Researcher: This site on a jacalin-type lectin domain-containing protein from Solirubrobacterales bacterium mixes aromatic and aliphatic side chains with arginines and polar loops. How does an 88-residue helical minibinder cover the greasy parts while satisfying the polar ones?

The target: MTLLATSFAIAARALYVHDEGRLRYIGSSGSLLREEGVATGTLPGQLQVHFFYSGASTTIKASFTIRGNGWSLSGEGRGTLNNPNSASPSFRGPMSITSGTGRYAHAHGKGELFGVFYRRRHYALTVQTLGQLHY

The starting binder: MKKLYIKLLKKVIEKIRSSDEAVKEGQKEMLNYLHQIFDAFKDEMTEEEQDFFLQAIVFFQREISLPPEEYDKELYIKAIEAAIKILE

Backbone model:
């Protein structure tokens, strides 16, 4: 038996994640935009997102937390705005899950974040994420 | 005008049906039309219709990112047909 075979066996556990979030604006400060709502899908729960962006930049950065019963997951992402002058600017980009609590205390993961804003409905935001979670 | 967009969306359906290689281009065209339709007609839509278009935008963004072997042509066609129905 070799070390390589043992290493591959240790890395067998992963969870494929597809979540959708529907969020509403709750406040802002400078370039920070705060949104809250509900995540559904693989990791359902209460979702909180802080977006950082400037009207002059096409880059959006995000930090997020999903809270379920007895657990939480936190992470970050970034994206490039498409159609920034439209009523519904959208974005996509990489995201990562960097920490958690409860059953996800040792969690990490990577994937993509997709979203769209609609300013007139309290900056309503629809997001989806695809990725893998190791825990 | 809604009639022009209906014709354009029907052409996207035809493109997606024509070959597997054309599906990604069709999805990108659909994504652009979704933004244009939303911008043009959002004030005539119900909240449910607005939600459909916003969700469709995110849906096509995600689907374009999938490897081609994971594409589901019929799902894309059904989504485009639903958009046409809202415009009719």
């Amino acid at each position: 038996m070799t070390l390589l075979a043992t290493s591959f066996a240790i890395a067998a556990r992963a969870l494929y994640v597809h979540d959708e979030g529907r969020l509403r604006y709750i406040g802002s400060s400078g370039s920070l935009l705060r949104e809250e709502g509900v995540a559904t899908g693989t990791l359902p729960g209460q979702l909180q997102v802080h977006f950082f962006y400037s009207g002059a930049s096409t880059t959006i950065k995000a930090s997020f937390t999903i809270r379920g019963n007895g657990w939480s997951l936190s992470g970050e992402g970034r994206g490039t705005l498409n159609n920034p002058n439209s009523a519904s600017p959208s974005f996509r980009g990489p995201m990562s899950i960097t920490s958690g609590t409860g059953r996800y205390a040792h969690a990490h993961g990577k994937g993509e974040l997709f979203g769209v804003f609609y300013r007139r409905r309290h900056y309503a935001l629809t997001v989806q994420t695809l990725g893998q979670l190791h825990y | 005008m809604k009639k022009l967009y209906i014709k354009l969306l029907k052409k996207v359906i035809e493109k997606i049906r024509s070959s597997d290689e054309a599906v990604k281009e069709g999805q990108k065209e659909m994504l652009n039309y979704l933004h244009q339709i939303f911008d043009a007609f959002k004030d005539e839509m119900t909240e449910e219709e607005q939600d459909f278009f916003l969700q469709a935008i995110v849906f096509f963004q995600r689907e374009i990112s999938l490897p081609p072997e994971e594409y589901d042509k019929e799902l894309y066609i059904k989504a485009i047909e639903a958009a046409i129905k809202i415009l009719e």

Modeller: The structures and outcomes here all come from prediction, with no binding measured. Binder helix 2 meets the target's loops around S88 and R120, while helix 3 lies across strands bearing target F114, V116 and Y118.

Researcher: What does Q55M+Q61E do to the binder?

Modeller: Computed binding goes up, making this the best design so far. Q55 only grazes the target, whereas M55 rests against its E20 and T126. E61 keeps the glutamine's hydrogen bond to target S90, adds one to N82 and forms a salt bridge with R92. Either swap could be responsible.

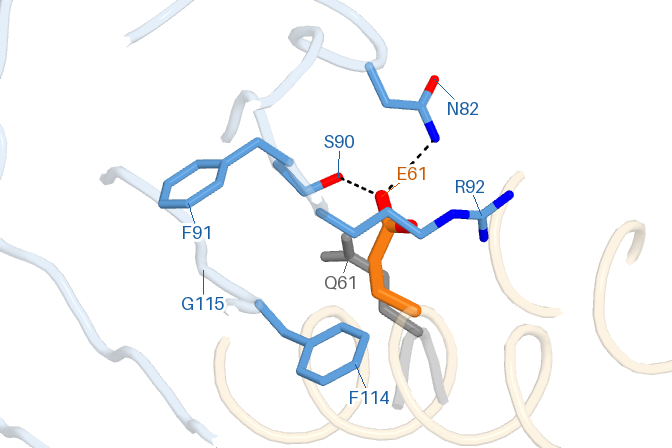
Q61E near target N82, S90 and R92, with the old side chain gray, the new one orange and target residues blue. Throughout, dashed lines are the polar contacts of just the one model drawn; the text follows the consensus of the predictions, so the two can differ.

Researcher: Building on that, M55E+Y76D?

Modeller: It is predicted to bind far worse, with no reliable pose. The methionine that meets target E20 and T126 becomes an acid. Y76, in helix 4, has no steady target contact, so any harm there might come through the binder's fold.

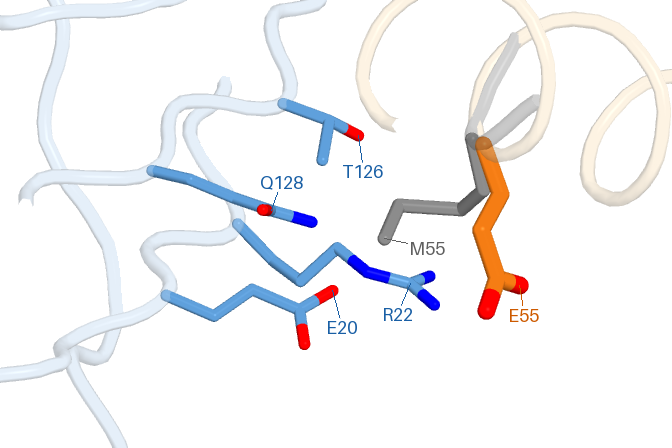
M55E laid onto the earlier pose, near target E20, R22 and T126.

Researcher: And R62P+S65D?

Modeller: The calculation strongly disfavors it and finds no convincing placement. R62 hydrogen-bonds to target H18 and Q128, S65 to E112, and both touch F114. Proline may disrupt helix 3, and aspartate may repel E112.

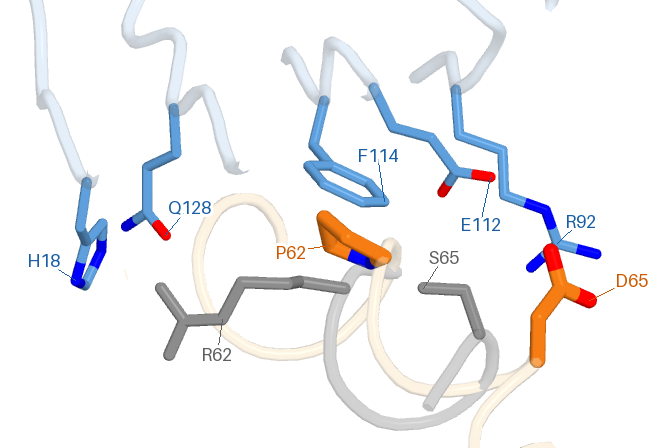
R62P+S65D laid onto the earlier pose, near target H18, E112, F114 and Q128.

Researcher: What about L31A+E61K?

Modeller: Computed binding drops sharply, and the pose becomes uncertain. L31 only brushes target N82. Lysine at 61 replaces the acid paired with target R92, so charge repulsion is plausible.

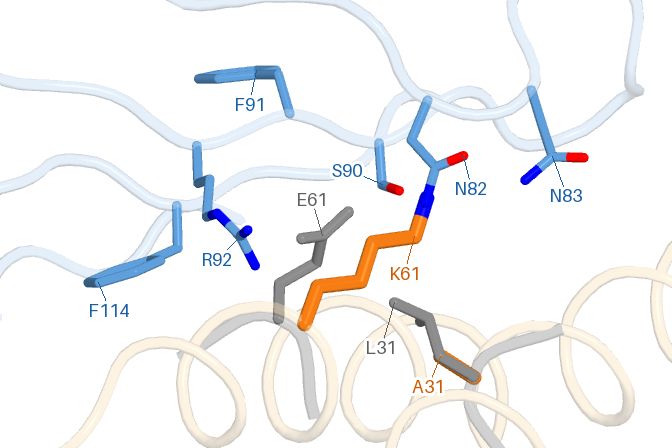
L31A+E61K laid onto the earlier pose, near target N82, S90 and R92.

Researcher: How does K42L+M55E fare?

Modeller: It is predicted to bind far better and becomes the best design so far. K42 lies against target A87 and Y118, while L42 leans on R120, removing a positive charge near that arginine. E55 keeps the contact with target T126 and gains a salt bridge to R22. Binder R62 also settles against target Q128. Since M55E appears here too, Y76D is the likelier cause of the earlier loss, though neither swap is tested alone.

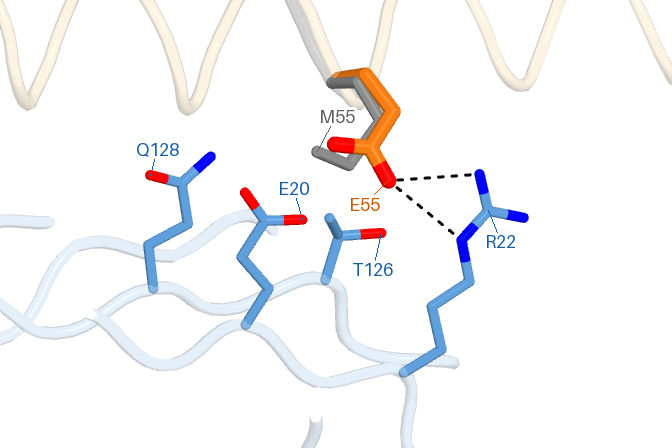
M55E beside target E20, R22 and T126.

Researcher: From there, F38M+L54Q?

Modeller: That underperforms badly in silico. M38 still reaches target Y118 but loses the ring's contacts with A87 and S88. Q54 stays on target V116 and hydrogen-bonds to R121, T126 and the A124 backbone, but leaves Y118. The E61 salt bridge to target R92 also disappears. New hydrogen bonds apparently fail to repay what is lost.

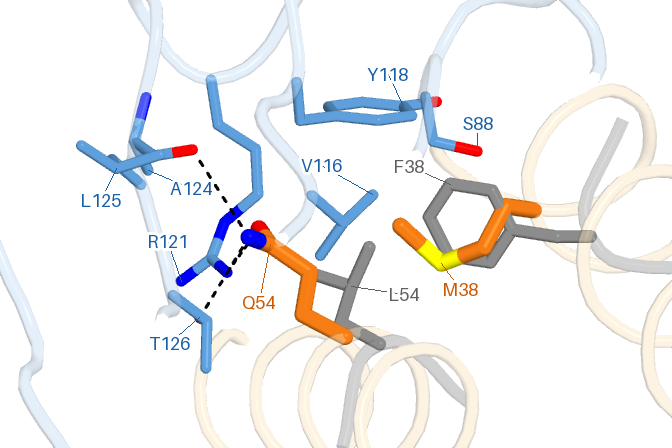
F38M+L54Q near target S88, V116, Y118 and R121.

Researcher: What comes of I57L+E61N?

Modeller: The pair is predicted to diminish binding greatly. Leucine touches target V116 just as isoleucine does. Neutral N61 hydrogen-bonds to target R92 and the F91 and G115 backbones, but gives up the salt bridge and the bonds to N82 and S90. Binder D51 also loses its pairing with target R22.

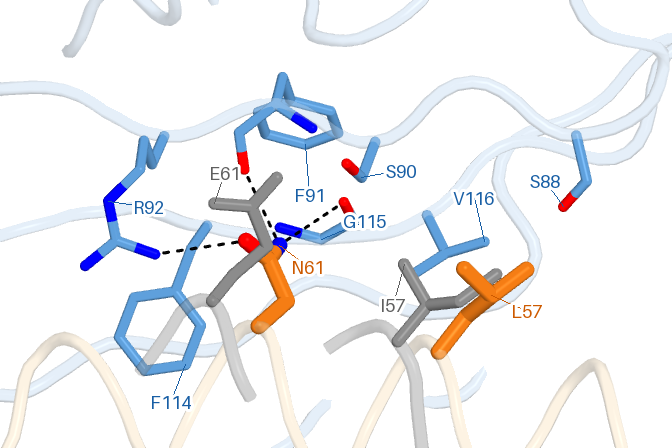
I57L+E61N near target S90, F91, R92 and V116.

Researcher: Over on helix 2, H35N+D43W?

Modeller: It is heavily disfavored by the calculation, with no dependable pose. H35 sits against target N83 and hydrogen-bonds to S90 and the S88 backbone, which the shorter asparagine may not reach. Tryptophan cannot reproduce the salt bridge from D43 to target R120.

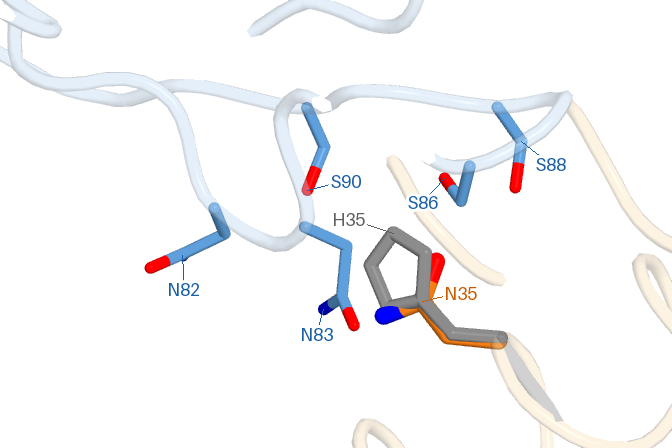
H35N laid onto the earlier pose, near target N83, S88 and S90.

Researcher: And I57Q+E61F?

Modeller: Computed binding falls steeply, and no clear pose emerges. A polar side chain replaces the isoleucine on target V116, and a nonpolar ring replaces the acid serving N82, S90 and R92. Both look mismatched to their surroundings.

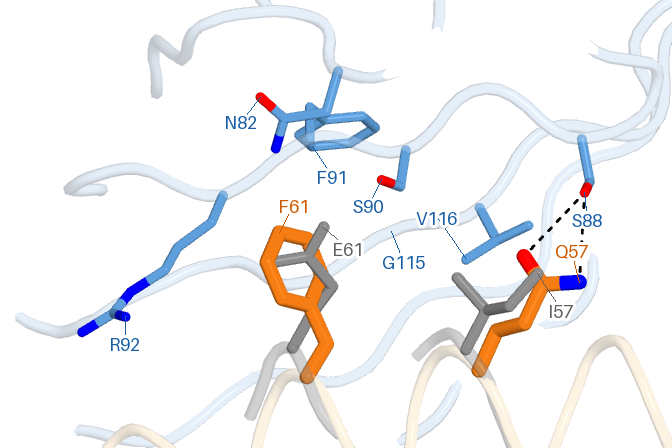
I57Q+E61F near target N82, S90, R92 and V116.

Researcher: What happens with L54V+S65G?

Modeller: The variant is predicted to bind much worse. V54 touches target Y118 and T126 but no longer V116. G65 loses the serine's hydrogen bond to target E112 and its contact with F114. Binder V58 slips off target V116 and T126, suggesting that helix 3 sits less snugly.

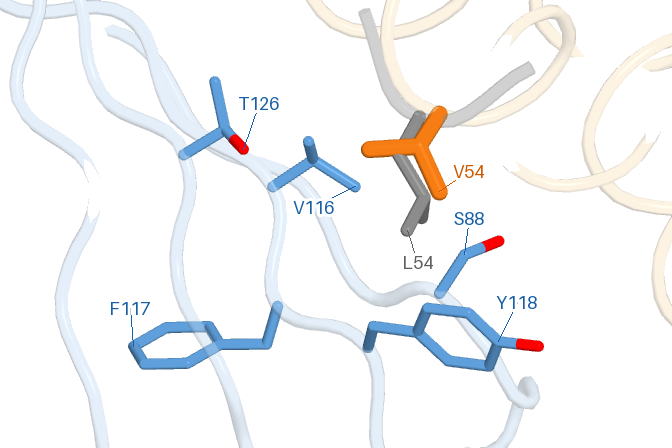
L54V near target V116, Y118 and T126.

Researcher: How about E61R+R62A?

Modeller: It underperforms by a wide margin in silico, without a trustworthy pose. Arginine at 61 would bring a like charge toward target R92. Alanine is too small to replace R62, which bonds to target H18 and Q128 and lies along F114 and L130.

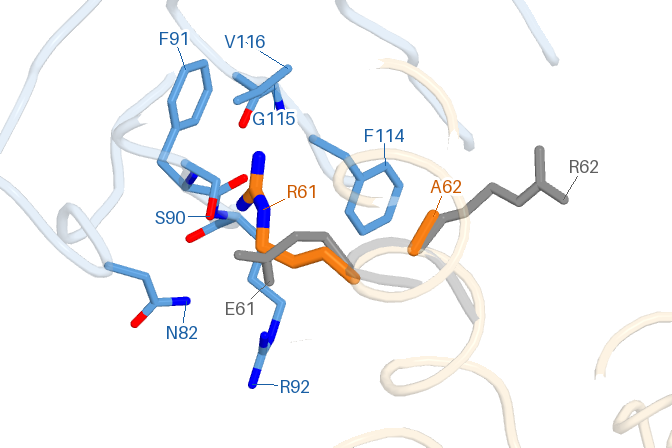
E61R+R62A laid onto the earlier pose, near target S90, R92 and F114.

Researcher: And Q50K+D51S?

Modeller: Computed binding goes down a long way, leaving the placement unresolved. Q50 hydrogen-bonds to target Y118 and R121, while D51 forms salt bridges with R22 and R121. Removing an acid and adding a base probably suits these arginines poorly.

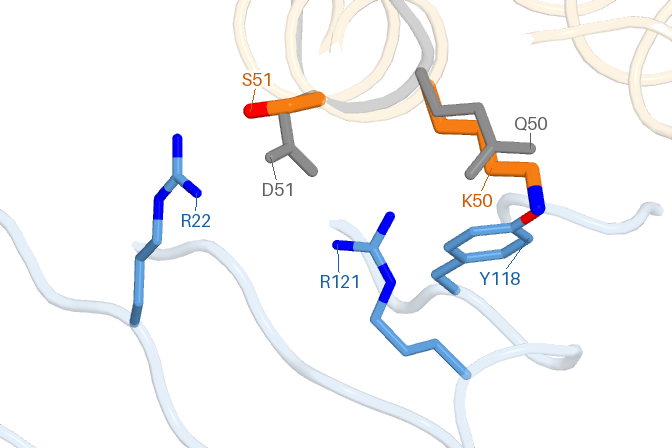
Q50K+D51S laid onto the earlier pose, near target R22, Y118 and R121.

Researcher: What does H35Y+R62N give?

Modeller: Much weaker predicted binding, and no settled pose. Tyrosine may be too long for the histidine's place by target N83, S88 and S90, while asparagine lacks the arginine's reach toward H18 and Q128.

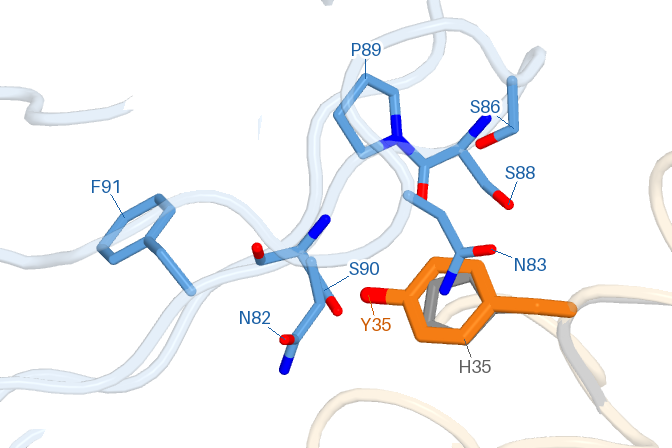
H35Y laid onto the earlier pose, near target N83, S88 and S90.

Researcher: And H35Y+L42I?

Modeller: The calculation strongly disfavors this too, again without a credible pose. Isoleucine is a modest change from the leucine on target R120, so suspicion falls on the shared H35Y, although branching near the backbone could also matter.

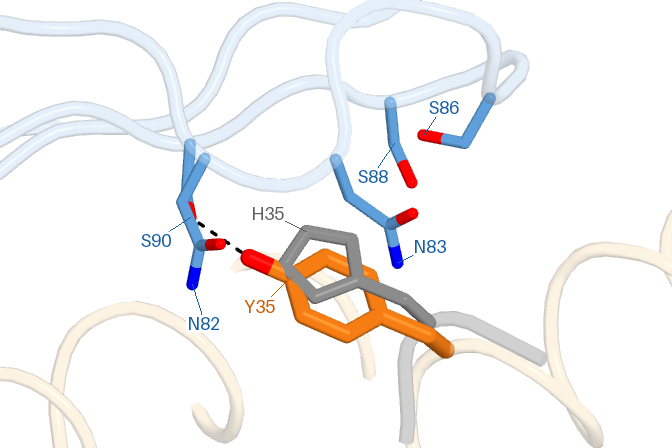
H35Y near target N83, S88 and S90.

Researcher: What about D51S+E61D?

Modeller: It is predicted to bind far worse. S51 makes no lasting target contact, forfeiting the salt bridges to R22 and R121. D61 still pairs with target R92 and touches F114, but loses the hydrogen bonds to N82 and S90. The longer glutamate seems needed to serve both regions.

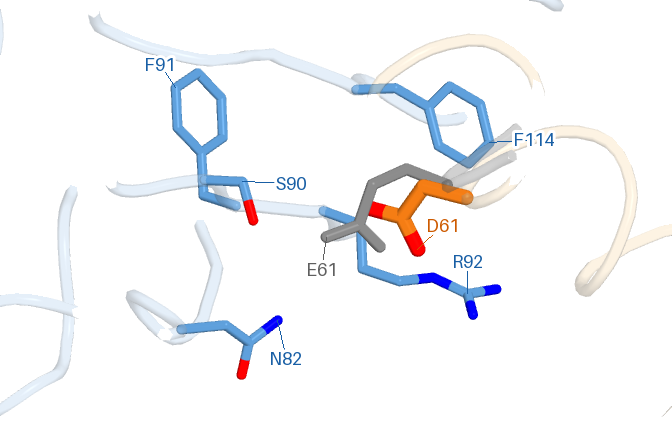
E61D near target N82, S90 and R92.

Researcher: How does E55N+E61R do?

Modeller: Computed binding declines markedly. N55 loses the salt bridge to target R22 and scarcely reaches T126. R61 keeps hydrogen bonds to target N82 and S90 but cannot form a salt bridge with R92, so those bonds appear insufficient once both acids are gone.

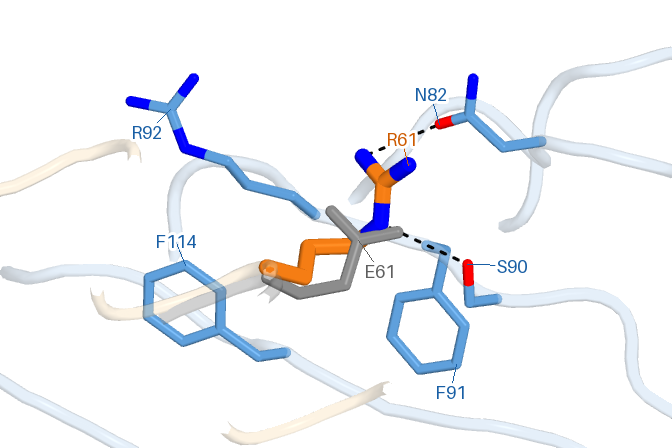
E61R near target N82, S90 and R92.

Researcher: And V58T+E61L?

Modeller: The variant substantially underperforms in silico. T58 stays on target F114, G115 and V116 but loses the valine's contacts with T126 and Q128. L61 retains only target F114, abandoning all of the glutamate's polar partners.

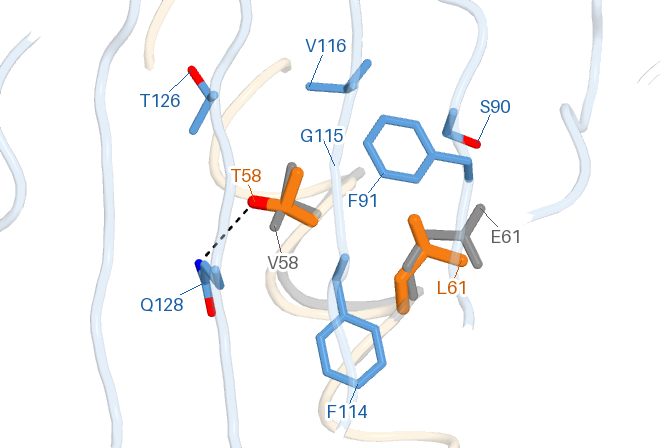
V58T+E61L near target S90, F114, V116 and T126.

Researcher: What of H35S+V58W?

Modeller: It is predicted to diminish binding severely, and the pose is undetermined. Serine is probably too short for the histidine's bonds to target S88 and S90. Tryptophan likely crowds the space that valine fills among target F114, V116 and T126.

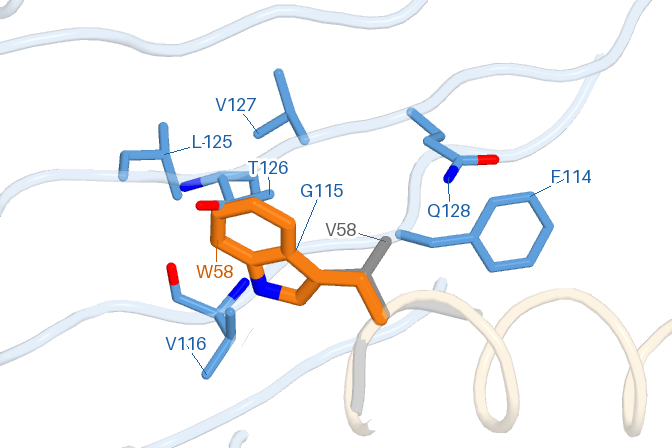
V58W laid onto the earlier pose, near target F114, V116, T126 and Q128.

Researcher: Which design is best overall?

Modeller: The one carrying K42L+Q55E+Q61E relative to the start. It is predicted to bind far better than the starting binder, with a confidently modelled interface.

Its sequence: MKKLYIKLLKKVIEKIRSSDEAVKEGQKEMLNYLHQIFDAFLDEMTEEEQDFFLEAIVFFEREISLPPEEYDKELYIKAIEAAIKILE

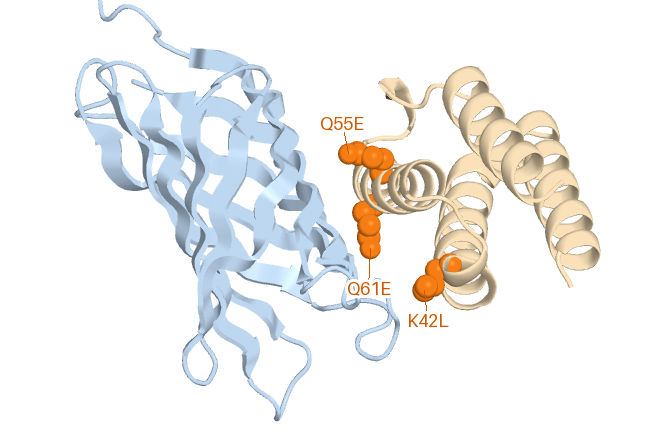
The final complex, with the target pale blue, the binder pale orange and side chains that differ from the start as orange spheres.

Researcher: So what does this target want from a binder?

Modeller: The predictions favor a hydrophobic center, with binder F38, L54, I57 and V58 covering target Y118, V116 and F114. Around it, they favor acids facing the target's arginines: D43 at R120, D51 at R22 and R121, E55 at R22, and E61 at R92, long enough to reach N82 and S90 too. Position 42, beside target R120, appears to prefer leucine to lysine. Binder H35, Q50, R62 and S65 supply further hydrogen bonds.

The calculations argue against positive charges facing those arginines, polar or bulky replacements in the center, resizing H35, shortening R62, and proline or glycine in helix 3. Because every variant carries two swaps, these preferences for individual positions remain inferences.